The target is a phage tail assembly chaperone from Pseudomonadota, or possibly one domain of it.

Target sequence: MNYKSLLKPNSAPTEIPALGQKVFVRRLSSTELDDYLKAIDRETDNDKLNVLGIELFLGALVNEDGSKPKKTDLPTVAELLAVHAPGDLKEAVMDVQRNSYGTLETARKN

Starting nanobody, numbered sequentially along the chain: DVQLQESGGGLVQAGGSLRLSCAASGSIASMFQLGWWRQAPGKEREFVARIFGGGRQYLADSVKGRFTISIDSAENTLALQMNRLKPEDTAVYYCFAFDFRYYWGQGTQVTVSS

All structures here are computed, and the effect of each mutation is inferred from a prediction rather than measured.

The first variant, G53N in the nanobody's CDR2, ranks worse than the starting design. The glycine lies lightly against target Y101, G102, T103 and L104. With asparagine there is no reliable pose, so the contacts cannot show what changes.

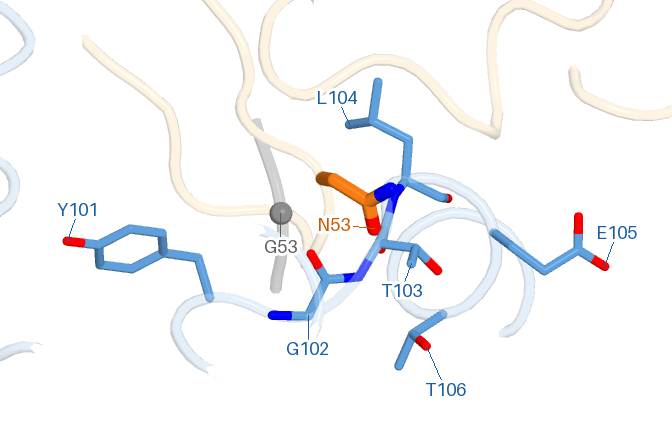
G53N laid onto the earlier pose near target Y101 to T106, with the old side chain gray, the new one orange and target residues blue. These views use one predicted model apiece and draw its polar contacts as dashes; only those that persist from model to model count as bonds in the text.

Pairing G55S in CDR2 with Y103W in CDR3 comes out behind in the prediction. Originally, G55 only brushes target A107, and Y103 brushes target K90. Both replacements add bulk, but the variant's placement is uncertain and neither can be singled out.

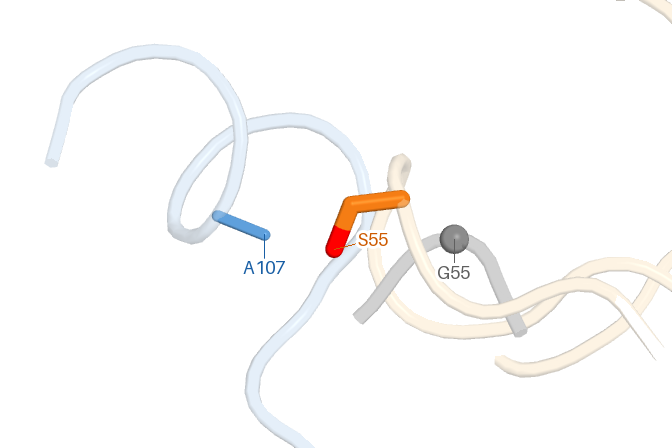
G55S beside target A107.

Q33I in CDR1 together with R50P in CDR2 leaves the ranking about level, so the starting design remains the incumbent. I33 keeps the glutamine's faint contact with target L37 and I40, but not L104. Proline gives up the salt bridge from R50 to target D41 and just grazes L37. The bridge appears dispensable here, unless other changes compensate, such as binder F32 reaching target V93.

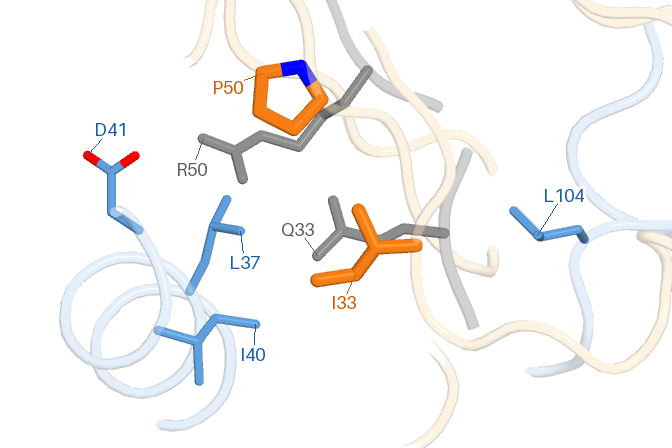
Q33I and R50P with target L37, I40, D41 and L104.

With F100V in CDR3, the design ranks worse. The phenylalanine rests against target N50, K90 and V93, all in helices. Valine may cover too little of that surface in this background, though no dependable pose is available to check.

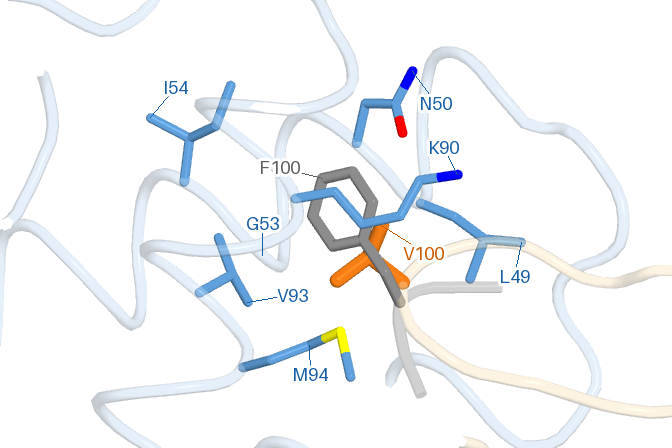
F100V among target L49, N50, G53, I54, K90, V93 and M94.

A29S in CDR1 makes no real difference to the ranking. Alanine sits against target E105 and forms backbone hydrogen bonds with L104 and E105. Serine keeps the contact but loses the bonds, which suggests they contribute little.

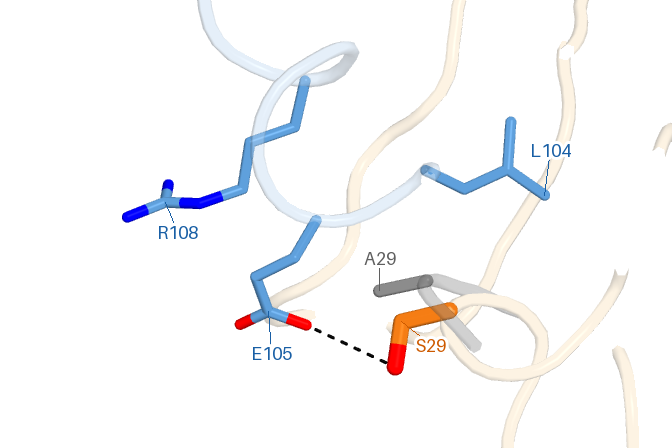
A29S near target L104, E105 and R108.

Another CDR1 mutation, M31I, also ties with the incumbent. The branched, nonpolar isoleucine settles against target L104, which methionine only skims. Meanwhile, binder A29 loses its backbone bond to L104 and its packing against E105, perhaps offsetting the gain.

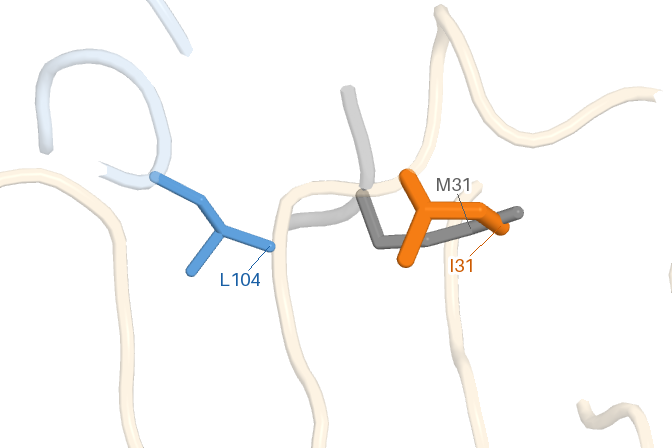
M31I next to target L104.

Combining A29G in CDR1 with F100R in CDR3 puts the variant behind in the prediction. Glycine removes the methyl group near target E105, while arginine brings a positive charge to the site beside target K90 and V93. Charge repulsion is plausible, but the pose is unresolved and the mutations are not tested separately.

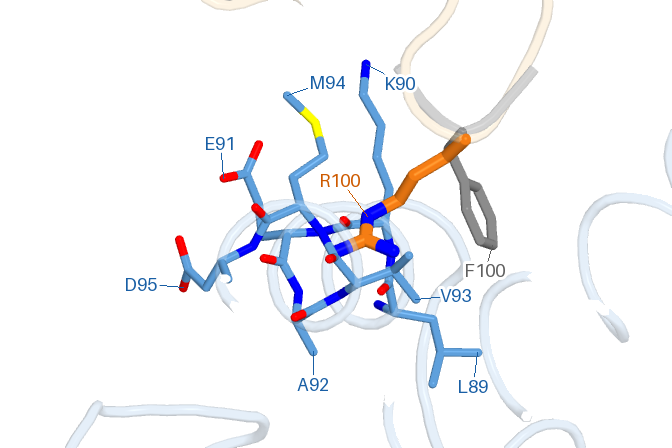
F100R laid onto the earlier pose, beside target L89 to D95.

Y102K in CDR3 ranks far better and becomes the incumbent. Tyrosine hydrogen-bonds to the backbone of target I40 and leans on L49. Lysine retains both interactions, adds a hydrogen bond to the backbone of E43, and lays its carbon chain against I40. The target passes from helix to loop here, and a flexible side chain with a positive tip probably suits the backbone carbonyls exposed at a helix end.

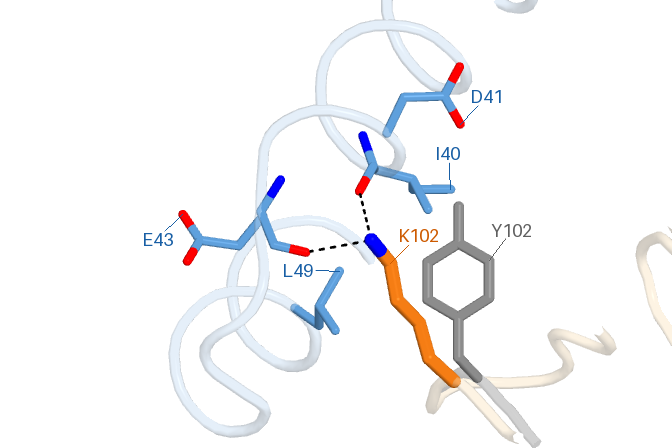
Y102K with target I40, D41, E43 and L49.

On this K102 background, A29S plus G53N comes out behind in the prediction. The pose shifts: S29 leaves target E105 for faint contact with M94 and R98, and N53 hydrogen-bonds to R98, away from the Y101 to L104 stretch. Binder F32 trades target Y36 for K90 and V93, and binder L34 loses target L104. The new contacts apparently do not make up for those surrendered.

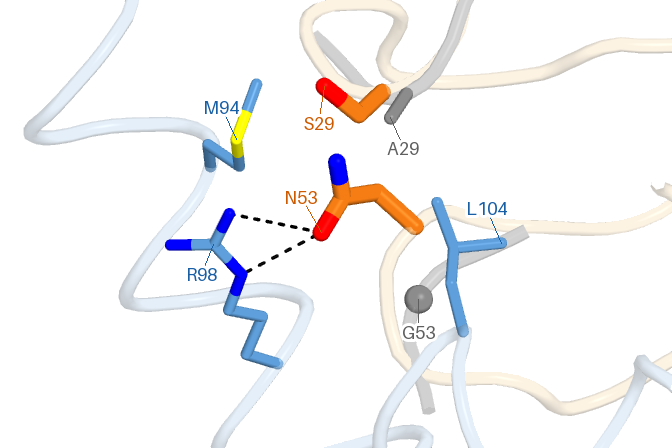
G53N and A29S near target M94, R98 and L104, with the old binder laid onto the new pose.

The CDR2 mutation R50Y ranks worse. The salt bridge to target D41 becomes a hydrogen bond from the tyrosine, and binder K102 no longer lies against target I40. Since the earlier proline variant held level without the bridge, lost charge may not be the whole reason; the ring might also disturb nearby packing.

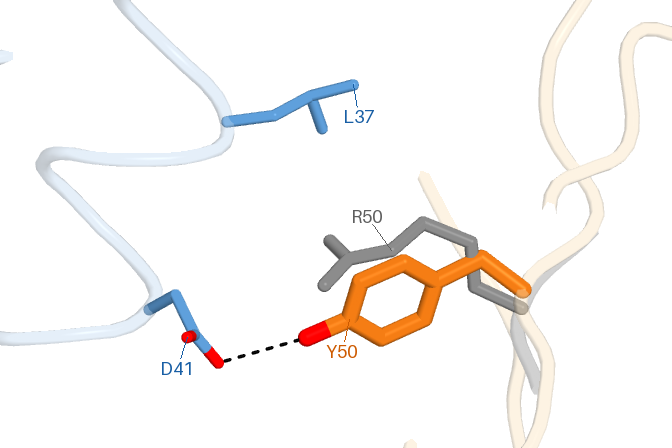
R50Y beside target L37 and D41.

Q57T, also in CDR2, leaves the prediction essentially unchanged. Neither side chain makes steady contact with the target. Neighboring binder Y58 loses its hydrogen bond to target D34 at no evident cost.

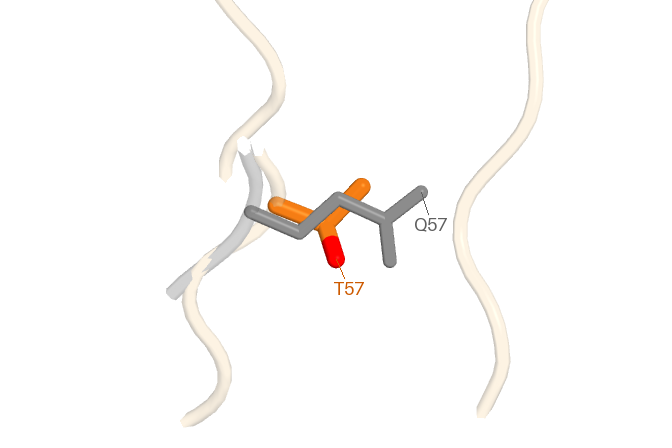
Q57T, with no target residue close enough to be drawn.

G53N and F100V together come out ahead in the prediction, and both join K102 in the incumbent. Where glycine made only glancing contact, N53 fits against target Y101, G102 and T103 and hydrogen-bonds to the G102 backbone. V100 keeps target K90 and V93 while releasing target N50 and G53. Binder R101 and K102 both gain contact with target N46.

Each mutation ranked worse alone in the starting design. Perhaps the smaller valine lets the nanobody settle so that asparagine fits the target loop, but K102 is now present too, and the contributions cannot be separated.

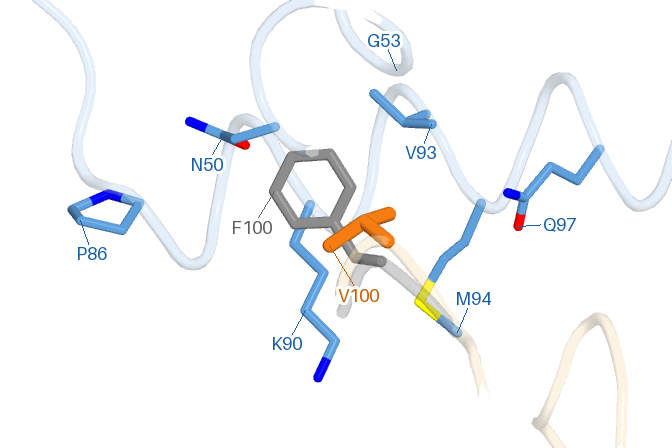
F100V with target N50, G53, P86, K90, V93, M94 and Q97.

The variant carrying F32L in CDR1 and F98Y in CDR3 ranks worse. F32 spans target Y36, L37, Q97 and Y101, whereas leucine reaches only M94 and Q97. Y98 gains a hydrogen bond to target Y36 and keeps I40, but lets go of L49. Reduced hydrophobic coverage is a likely cause, though either mutation could be responsible.

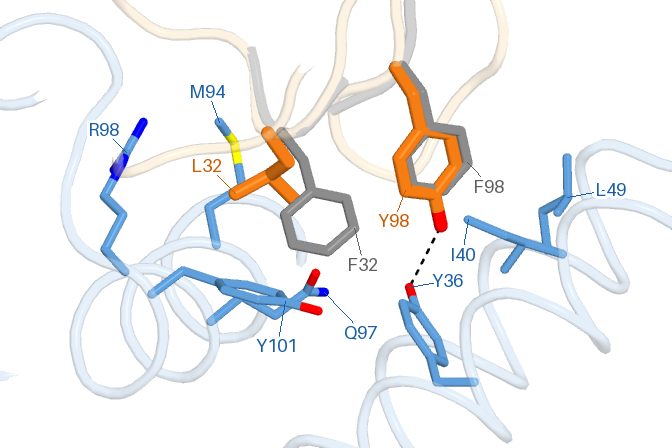
F32L and F98Y among target Y36, I40, L49, M94, Q97, R98 and Y101.

Y58R in CDR2 draws roughly even with the incumbent. Neither residue holds a steady target contact. Elsewhere, binder N53 loses target G102 and T103, while binder A29 regains its backbone bond to L104 and F32 reaches I40, changes that may balance out.

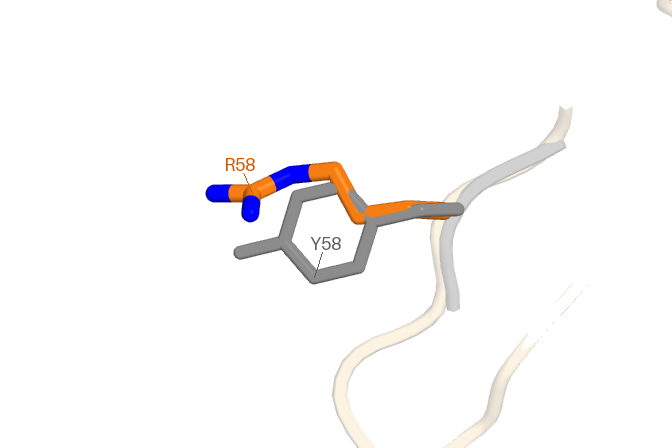
Y58R, with no target residue near enough to show.

After D99A in CDR3, the design falls behind in the prediction. Aspartate lies against target K90 and forms a salt bridge with it. Alanine keeps the backbone hydrogen bond to Q97 and touches M94, but cannot pair with the lysine. Losing that pairing probably matters, although binder S73 and K102 also lose packing against target R108 and I40, respectively.

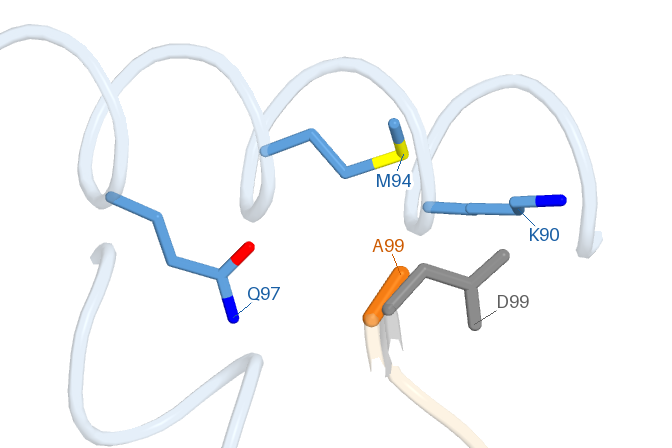
D99A near target K90, M94 and Q97.

The CDR2 pair F52T and G54D ranks about the same as the incumbent. Threonine still meets target L37, so a ring seems optional there. Aspartate replaces the glycine's backbone hydrogen bonds to target Y101 and T103 with packing against Y101. New contacts elsewhere, including binder F47 with target D41, may compensate.

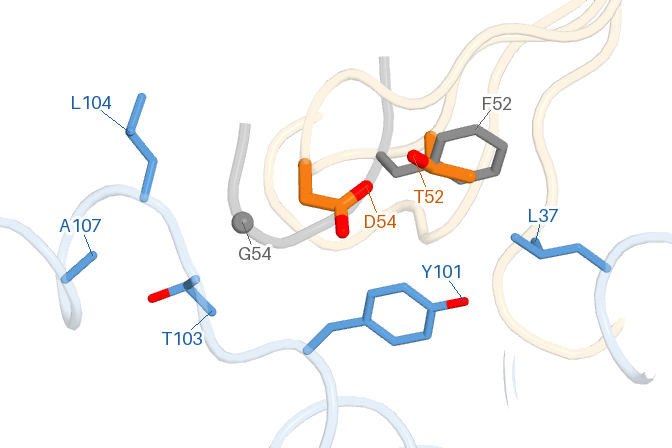
G54D and F52T with target L37, Y101, T103, L104 and A107.

A29S with S30D, both in CDR1, moves the ranking neither way. S29 hydrogen-bonds to target E105, which alanine now only grazes. D30 keeps the serine's marginal contact with target M94 and approaches R98 without forming a salt bridge. This edge of the interface seems to tolerate polar side chains without rewarding them.

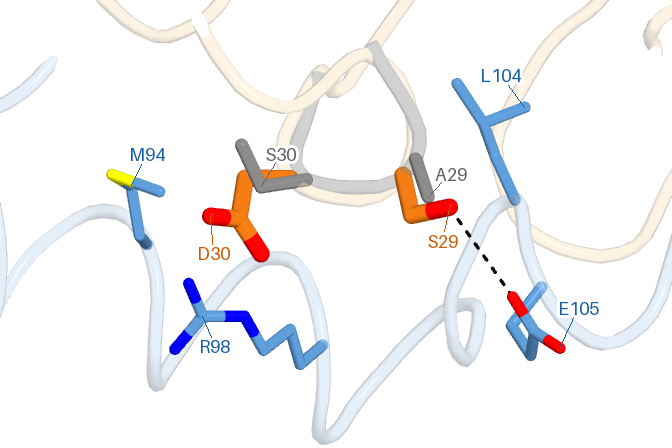
A29S and S30D near target M94, R98, L104 and E105.

V100Y in CDR3 ranks far worse. Valine nestles against target K90 and V93, while tyrosine keeps only K90, and binder N53 loses its contact with target Y101. Phenylalanine was accommodated here earlier, so ring size alone is an incomplete explanation. The added hydroxyl may fit poorly, or a ring may be incompatible with the pose N53 favors.

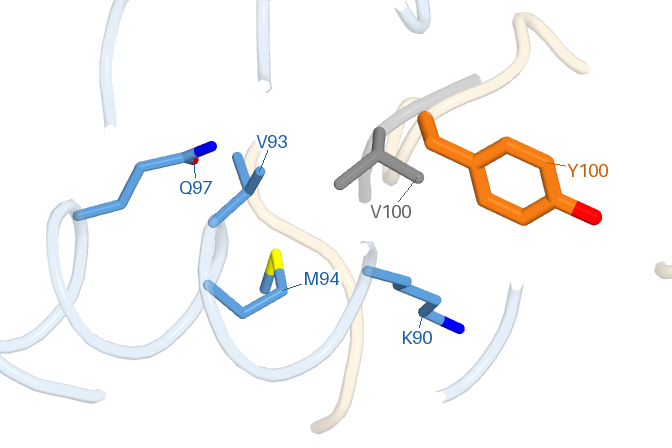
V100Y with target K90, V93, M94 and Q97.

The best design overall carries G53N, F100V and Y102K. It ranks far better than the start and has a confidently predicted interface.

Final sequence: DVQLQESGGGLVQAGGSLRLSCAASGSIASMFQLGWWRQAPGKEREFVARIFNGGRQYLADSVKGRFTISIDSAENTLALQMNRLKPEDTAVYYCFAFDVRKYWGQGTQVTVSS

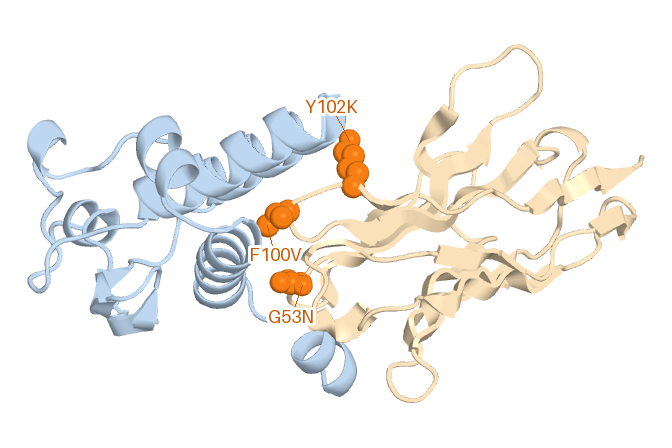
The final complex, with the target pale blue, the binder pale orange and side chains that differ from the start as orange spheres.

The predictions favor a binder that covers this target's helical surface with nonpolar side chains and anchors itself through polar contacts. The clearest preference is lysine at binder position 102, reaching the backbone of target I40 and E43. Position 99 favors aspartate, opposite target K90. Phenylalanines at 32 and 98 are best retained, the first against target Y36, L37, Q97 and Y101, the second against I40 and L49. Binder L34 and framework I71 add packing against target L104, though neither was varied.

Asparagine at binder position 53, against the target's Y101 to T103 stretch, and valine at 100, against K90 and V93, are favored as a pair alongside K102. Arginine at 50 is a reasonable partner for target D41, although its salt bridge may be dispensable.

The predictions argue against tyrosine at binder positions 50 or 100, alanine at 99, and introducing N53 or V100 alone into the starting design. The variants at 30, 31, 57 and 58, and serine at 29 by itself, offer no predicted gain.